# Antibody Fv variants against a Nocardioides DUF1579 protein

The target was a DUF1579 domain-containing protein from Nocardioides, possibly a single domain of it. The site covered several strands, their connecting loops and the N-terminus. All structures and binding effects described here were computed, and none was measured.

Target sequence: MVDLTALPPGLYRGTVSGEESGDCQCRIEVRRLTEHALSLDYEAVGLDGLQHVEHTIVTSSALHVTAGEFPDVVTFRMSATGQYVADGAPFPMEIHAGWDGGSLTWAWHWAVPGEDLREKSRATTRPVR

Starting design: VH: QVQLQESGPGLVKPSETLSLTCTVSGFSVSSSHSHWVRQAPGKGLEWLGVIYYDGSTRYNTPFTSRLTISVDTSKNQFSLKLSSVTAADTAVYYCARIDNYLLGHWGQGTLVTVSS VL: EIVLTQSPDFQSVTPKEKVTITCRASQSISSYLHWYQQKPDQSPKLLIKHASTLLSGIPSRFSGSGSGTDFTLTINSLEAEDAATYYCQQNLSETLTFGQGTKLEIK

In silico complex, binder last:
Amino acid sequence: MVDLTALPPGLYRGTVSGEESGDCQCRIEVRRLTEHALSLDYEAVGLDGLQHVEHTIVTSSALHVTAGEFPDVVTFRMSATGQYVADGAPFPMEIHAGWDGGSLTWAWHWAVPGEDLREKSRATTRPVR
Amino acid sequence: QVQLQESGPGLVKPSETLSLTCTVSGFSVSSSHSHWVRQAPGKGLEWLGVIYYDGSTRYNTPFTSRLTISVDTSKNQFSLKLSSVTAADTAVYYCARIDNYLLGHWGQGTLVTVSS
Amino acid sequence: EIVLTQSPDFQSVTPKEKVTITCRASQSISSYLHWYQQKPDQSPKLLIKHASTLLSGIPSRFSGSGSGTDFTLTINSLEAEDAATYYCQQNLSETLTFGQGTKLEIK
Repeated sequence: MVDLTALPPGLYRGTVSGEESGDCQCRIEVRRLTEHALSLDYEAVGLDGLQHVEHTIVTSSALHVTAGEFPDVVTFRMSATGQYVADGAPFPMEIHAGWDGGSLTWAWHWAVPGEDLREKSRATTRPVR
Repeated sequence: QVQLQESGPGLVKPSETLSLTCTVSGFSVSSSHSHWVRQAPGKGLEWLGVIYYDGSTRYNTPFTSRLTISVDTSKNQFSLKLSSVTAADTAVYYCARIDNYLLGHWGQGTLVTVSS
Repeated sequence: EIVLTQSPDFQSVTPKEKVTITCRASQSISSYLHWYQQKPDQSPKLLIKHASTLLSGIPSRFSGSGSGTDFTLTINSLEAEDAATYYCQQNLSETLTFGQGTKLEIK
């Protein structure tokens, strides 16, 4: 699903794996905002409690993300090759998102200076009741 | 083995519609994004457009009024139609597939000549 | 639209020489610049992704550098099989664009 505005609203649960942490529990809450937009609210919780929070407004053309690492909203736009690419970021930064009808994946890719893009984290979640 | 193979008429008359099909094997068309690229004789590569795995499309600006890319998942194929062709549309047409968000798999190309 | 301009359009080269091809983008594309090789009567082949990362199986004599608007493909110690046309390509934007190509021939 390229247009994520068709995601079913509700709570999604799963796990996050990544370079800087062991496995964390992941919650993603999807809410319909308008006929053209969703909110996607992401939490990762590890052994020491809440580790990461993101809030994203999803439109048919973009992801508008706020997180503790960003002083302002970062907009990601889908490139012709299908990844969401950060607009105006000082280094390559991408979100690889996918929905196959049963599992929602949400992966961050970014590049340390001097290195290629690589996956930094991947959440794999499924809808709950 | 991922393979892509273009097929269709090699000769099209001016003002008619150019129609090509890419037959895909080794993966499903619905598991990736499918692109068309062309190359006029002695010229460079020109991106035409993409059909994403969910059936949505994006076309290069000069072609938005003439180009249709479509998919047939039951035959594992995707297709190109370019209407109102002229001699400027004479080119080798390539189908290509995304591999890690890059055009990593290409068909062999098929020459289409637009001539009276 | 992001325009990519390559230089030179054509170069006749001697084996074992170092070859440098440039690509300039009309606006910053960060490292979203990729290099392709196309031999006569063949499909394009991806050589370098994200400006500087060689794909698996590509000879180490190929290298890429640059970020922003100015990018370089370098072939150290050219071999006869490297006679081909080289294209840069960007995928930052909503449309893909290619440079016009640089043709290398062996003297």

Binder residues carry H: for the heavy chain or L: for the light chain, and unprefixed residues belong to the target. Numbering is sequential along each chain.

Design 1. H:Val50Phe + L:Glu94Val ranked far worse than the starting design, which remained the parent, meaning the best design so far. H:Val50 in CDR-H2 had only grazed Ala80, while L:Glu94 in CDR-L3 lay at the fringe of Met78 and Ala80. The variant could not be placed reliably. Phenylalanine may have crowded the Ala80 loop, but the substitutions were not tested separately.

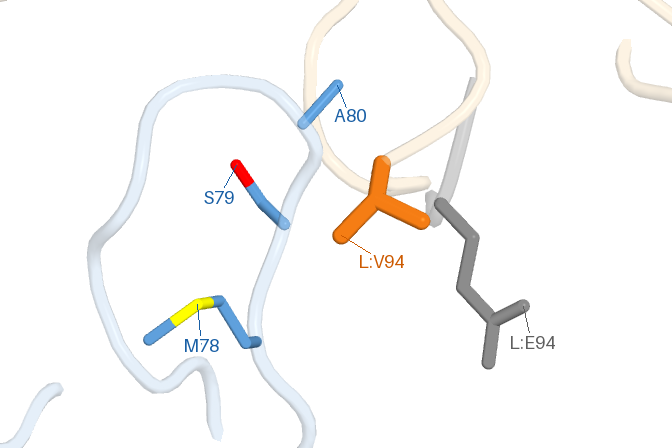
L:Glu94Val laid onto the parent's pose near Met78, Ser79 and Ala80, with the old side chain gray, the new one orange and target residues blue. Throughout, dashed lines are the polar contacts of just the one model drawn; the description keeps to bonds found in a majority of the models.

Design 2. H:Tyr101Thr was predicted to weaken binding and was set aside. This CDR-H3 tyrosine had lain against Thr81, Gly82, Gln83 and His96, with its backbone hydrogen-bonded to Thr81. No dependable pose emerged, though the shorter threonine probably covered less of that surface.

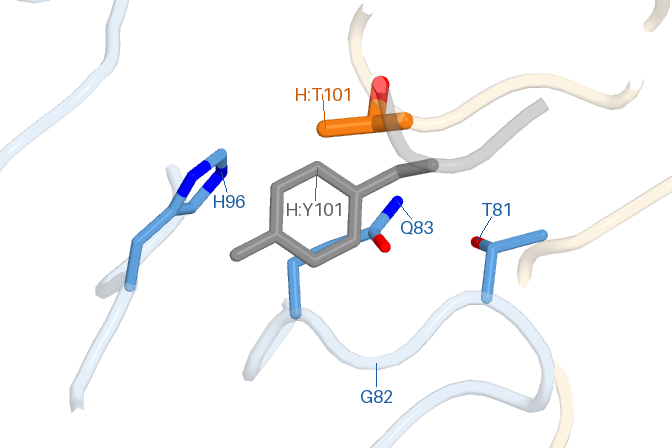
H:Tyr101Thr beside target Thr81, Gly82, Gln83 and His96.

Design 3. H:Asp54Tyr gave a poorer predicted binder than the parent. The CDR-H2 aspartate had touched Val2 and hydrogen-bonded to its backbone. A bulky ring may be a poor replacement for a short carboxylate there, although the new contacts were uncertain.

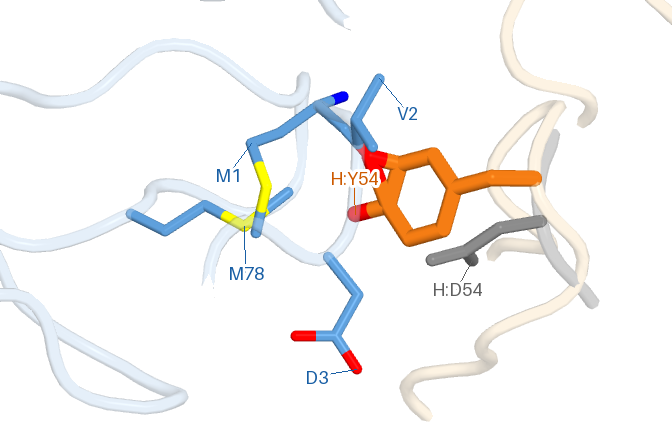
H:Asp54Tyr near target Met1, Val2, Asp3 and Met78.

Design 4. With L:Tyr32Met, predicted affinity was far lower. The CDR-L1 tyrosine had rested against Val85, Pro92, Glu94 and Leu117 and formed a hydrogen bond with target Glu94. The variant's placement was unresolved, but methionine has neither the flat ring nor the hydroxyl that appeared to suit this partly hydrophobic, partly charged patch.

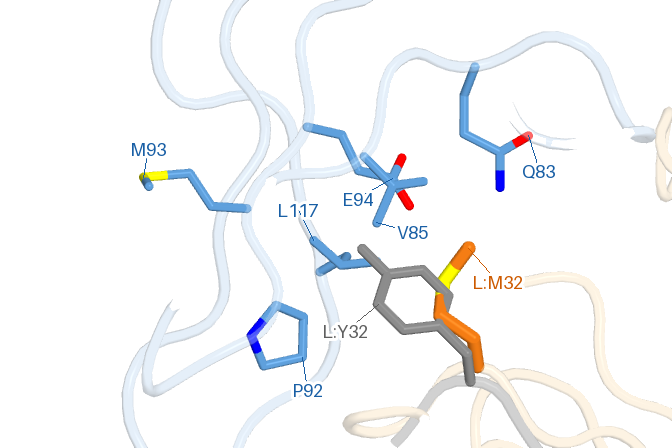
L:Tyr32Met overlaid on the parent's pose, with target Val85, Pro92, Glu94 and Leu117.

Design 5. H:Tyr101Val ranked far worse than the parent. Valine is small and nonpolar, and presumably could not span the surface from Thr81 to His96 as the ring had. Without a trustworthy pose, it was unclear whether the backbone bond to Thr81 survived.

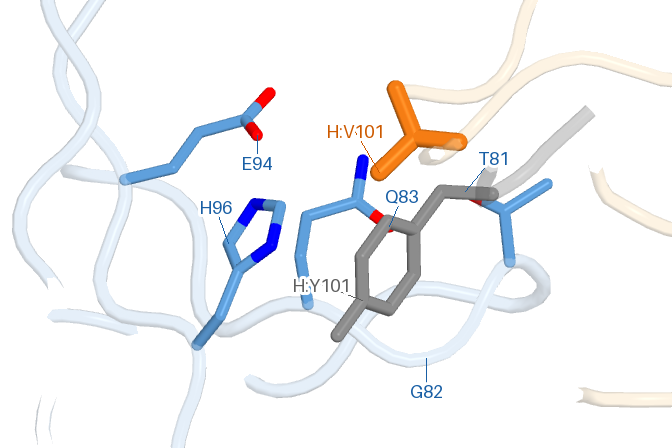
H:Tyr101Val beside target Thr81, Gly82, Gln83 and His96.

Design 6. H:Ile98Val + L:Glu94Arg left predicted binding about the same, and the parent stayed. In CDR-H3, valine met Thr81 as isoleucine had, while the arginine remained as marginal to Met78 and Ala80 as the glutamate. L:Leu92 gained contact with Val85, and H:Tyr101 lost its packing against Thr81. Tolerance of the charge reversal suggested that L:Glu94 contributed little.

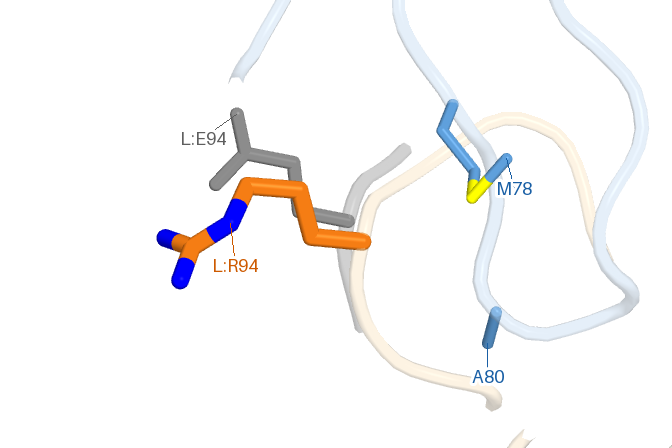
L:Glu94Arg near target Met78 and Ala80.

Design 7. H:His35Arg + L:Asn91Leu was expected to hurt binding severely. H:His35 in CDR-H1 had just reached Ala80, and L:Asn91 in CDR-L3 had hydrogen-bonded to Thr81. Leucine's side chain cannot make that bond, and arginine may have put bulk and charge into a tight space. The pose was uncertain, and either substitution could have been responsible.

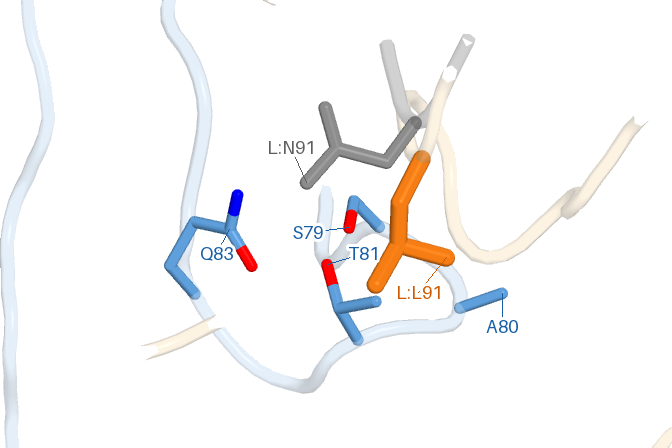
L:Asn91Leu superimposed on the parent's pose, near target Ser79, Ala80, Thr81 and Gln83.

Design 8. H:Tyr52Asp was a far poorer predicted binder. The CDR-H2 tyrosine had covered Val2, Met78 and Ala80 and hydrogen-bonded to the Ala80 backbone. No reliable complex was obtained, but a small, charged side chain was probably ill suited to these nonpolar neighbors.

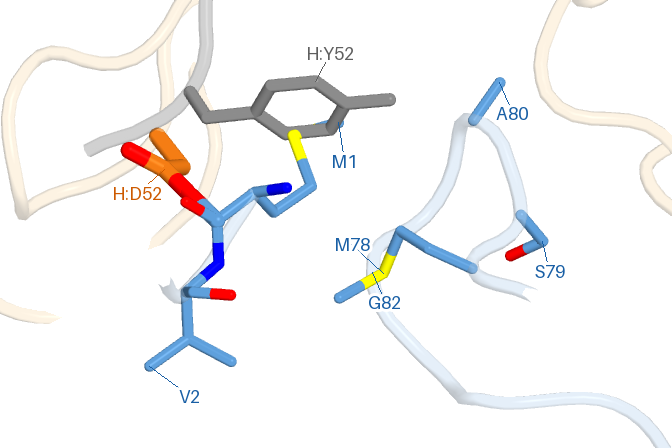
H:Tyr52Asp among target Val2, Met78, Ala80 and Gly82.

Design 9. H:Ile98Val + H:Tyr101Thr ranked better and became the parent. H:Val98 still met Thr81, and H:Thr101 kept the backbone bond to Thr81 while its packing narrowed to Gln83. Both H:His33 and H:Tyr52 gained contact with Gly82. H:His35 formed a hydrogen bond to the Ala80 backbone as H:Tyr52 lost its own, and L:Leu96 lost contact with Thr81. The threonine had ranked worse alone in design 2, and the valine had been part of a neutral pair in design 6, so the benefit seemed to depend on the combination. Shrinking both side chains may have let the target loop settle differently against the heavy chain.

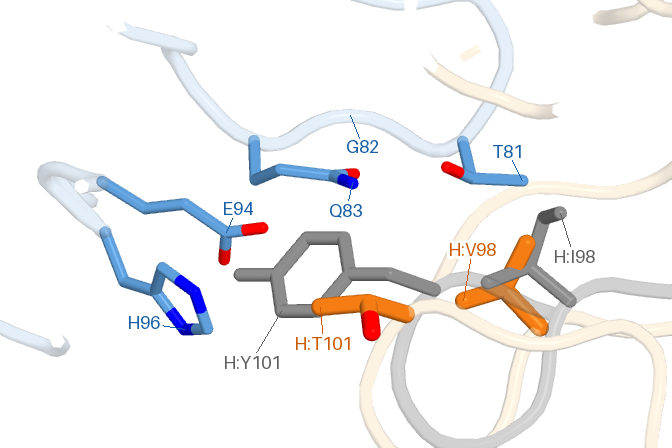
H:Ile98Val + H:Tyr101Thr beside target Thr81, Gly82, Gln83 and His96.

Design 10. H:Val50Trp lowered predicted affinity relative to the new parent and was dropped. Tryptophan pressed against Ala80, which valine had scarcely reached, and H:His33 gained contact with Met1. However, H:His33 left Gly82, framework H:Trp47 left Ala80, and H:Tyr52 lost a bond it had made to the Ser79 backbone in this parent. The large ring apparently made its contact at its neighbors' expense.

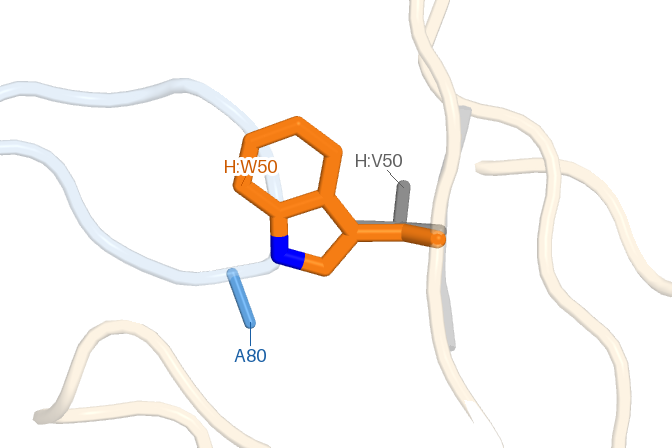
H:Val50Trp next to target Ala80.

Design 11. H:Tyr53Ser + L:His50Tyr ranked about level with the parent and was not kept. In CDR-H2, serine gave up the tyrosine's packing against Val2 and only skimmed the N-terminus. In CDR-L2, tyrosine retained the Leu117 contact but not the histidine's hydrogen bond to Asp116. The salt bridge from L:Lys49 to Asp116 also disappeared, while L:Ser31 gained contact with Pro92. Either the lost interactions mattered little or the changes offset one another.

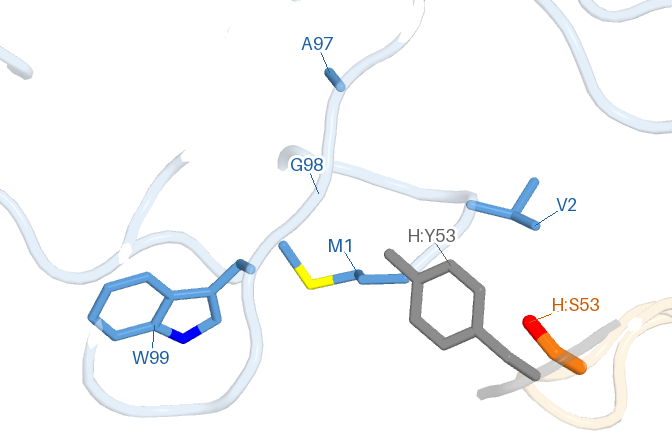
H:Tyr53Ser with target Met1, Val2 and Ala97 to Trp99.

Design 12. H:Tyr52Phe was predicted to strengthen binding and was carried forward. Removing the hydroxyl ended the bond to the Ser79 backbone, but the ring stayed on Met78, Ala80 and Gly82 and touched Met1 in place of Val2. L:Asn91 gained a hydrogen bond from its backbone to Ser79, and L:Leu96 regained Thr81. Together with design 8, this suggested that the position depended on aromatic packing more than on a polar group.

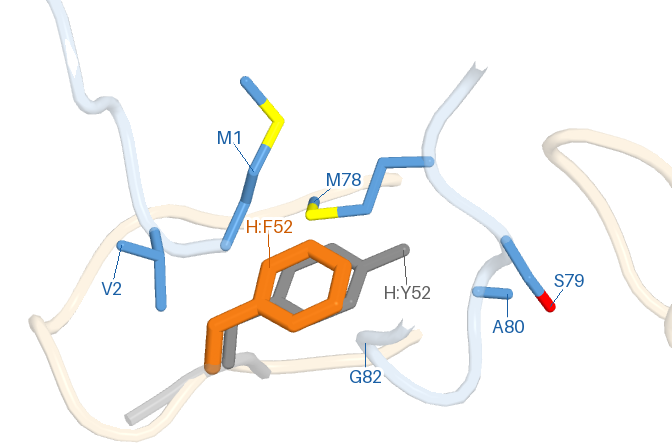
H:Tyr52Phe among target Met1, Val2, Met78, Ser79, Ala80 and Gly82.

Design 13. L:Leu92Tyr produced a better predicted binder, which became the parent. This CDR-L3 tyrosine preserved the leucine's contact with Val85 and added a hydrogen bond to the Gly88 backbone. Its ring probably supplied similar nonpolar surface while carrying a hydroxyl out to the neighboring loop.

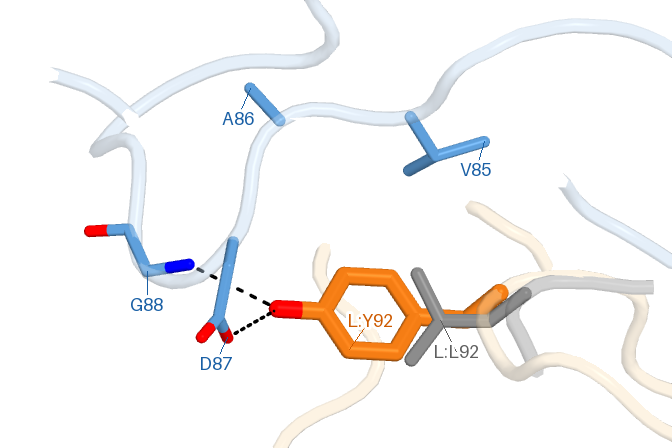
L:Leu92Tyr alongside target Val85, Ala86, Asp87 and Gly88.

Design 14. H:Tyr53Trp + L:Tyr92Pro ranked far worse, leaving the parent in place. Tryptophan lay against Met1 and Val2 but lacked the tyrosine's bond to the Met1 backbone. Proline lost the Gly88 bond and only brushed Ser79 and Val85. The backbone bond from L:Asn91 to Ser79 also went, although H:Arg58 gained packing against Met78. Proline may have distorted CDR-L3, but its effect was not isolated.

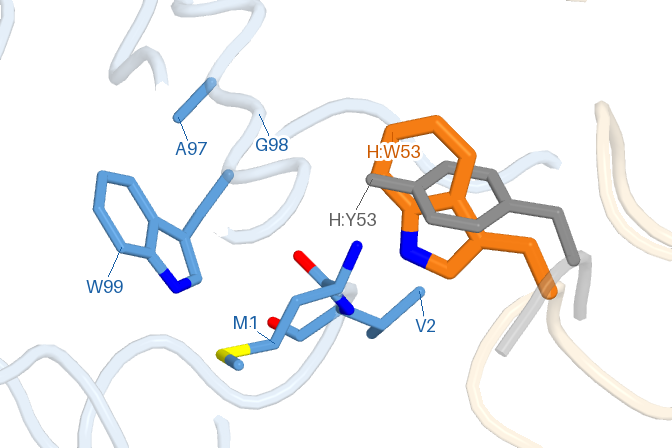
H:Tyr53Trp with target Met1, Val2 and Ala97 to Trp99.

Design 13 was the best overall, carrying H:Tyr52Phe + H:Ile98Val + H:Tyr101Thr + L:Leu92Tyr. It ranked far better than the starting design, and its interface was predicted with confidence.

Final design: VH: QVQLQESGPGLVKPSETLSLTCTVSGFSVSSSHSHWVRQAPGKGLEWLGVIFYDGSTRYNTPFTSRLTISVDTSKNQFSLKLSSVTAADTAVYYCARVDNTLLGHWGQGTLVTVSS VL: EIVLTQSPDFQSVTPKEKVTITCRASQSISSYLHWYQQKPDQSPKLLIKHASTLLSGIPSRFSGSGSGTDFTLTINSLEAEDAATYYCQQNYSETLTFGQGTKLEIK

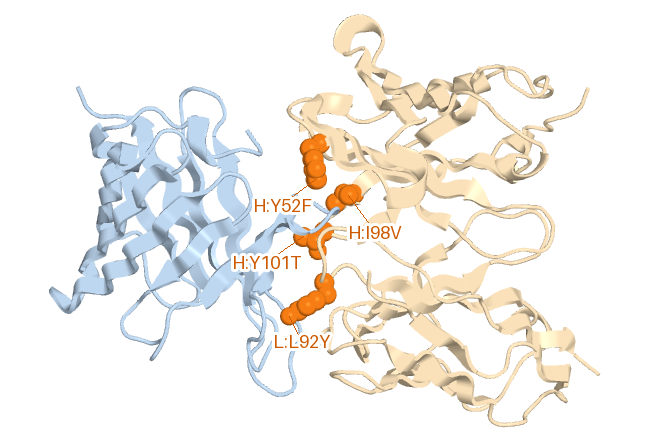
The final complex, with the target pale blue, the binder pale orange and side chains that differ from the start as orange spheres.

The predictions favored a binder that fitted closely around target Met78 to Gln83. That meant a nonpolar ring at H:Phe52 and the compact pair of H:Val98 and H:Thr101, taken together. Around them, H:His35, H:Arg58 and L:Asn91 supplied hydrogen bonds, while H:Trp47 and L:Leu96 enclosed Ala80. Near Val85, the preferred residues were L:Tyr32 and L:Tyr92, each combining packing with a hydrogen bond. At the target's N-terminus, the short, polar H:Asp54 was preferred to tyrosine. L:Glu94, H:Tyr53 and L:His50 appeared more tolerant, though each was changed only in pairs.

The predictions argued against tryptophan in place of H:Val50, aspartate in place of the H:Phe52 ring, methionine in place of L:Tyr32, and shrinking H:Tyr101 on its own. H:Val50Phe, L:Glu94Val, H:His35Arg, L:Asn91Leu, H:Tyr53Trp and L:Tyr92Pro also warranted caution, although the evidence against them came only from paired substitutions.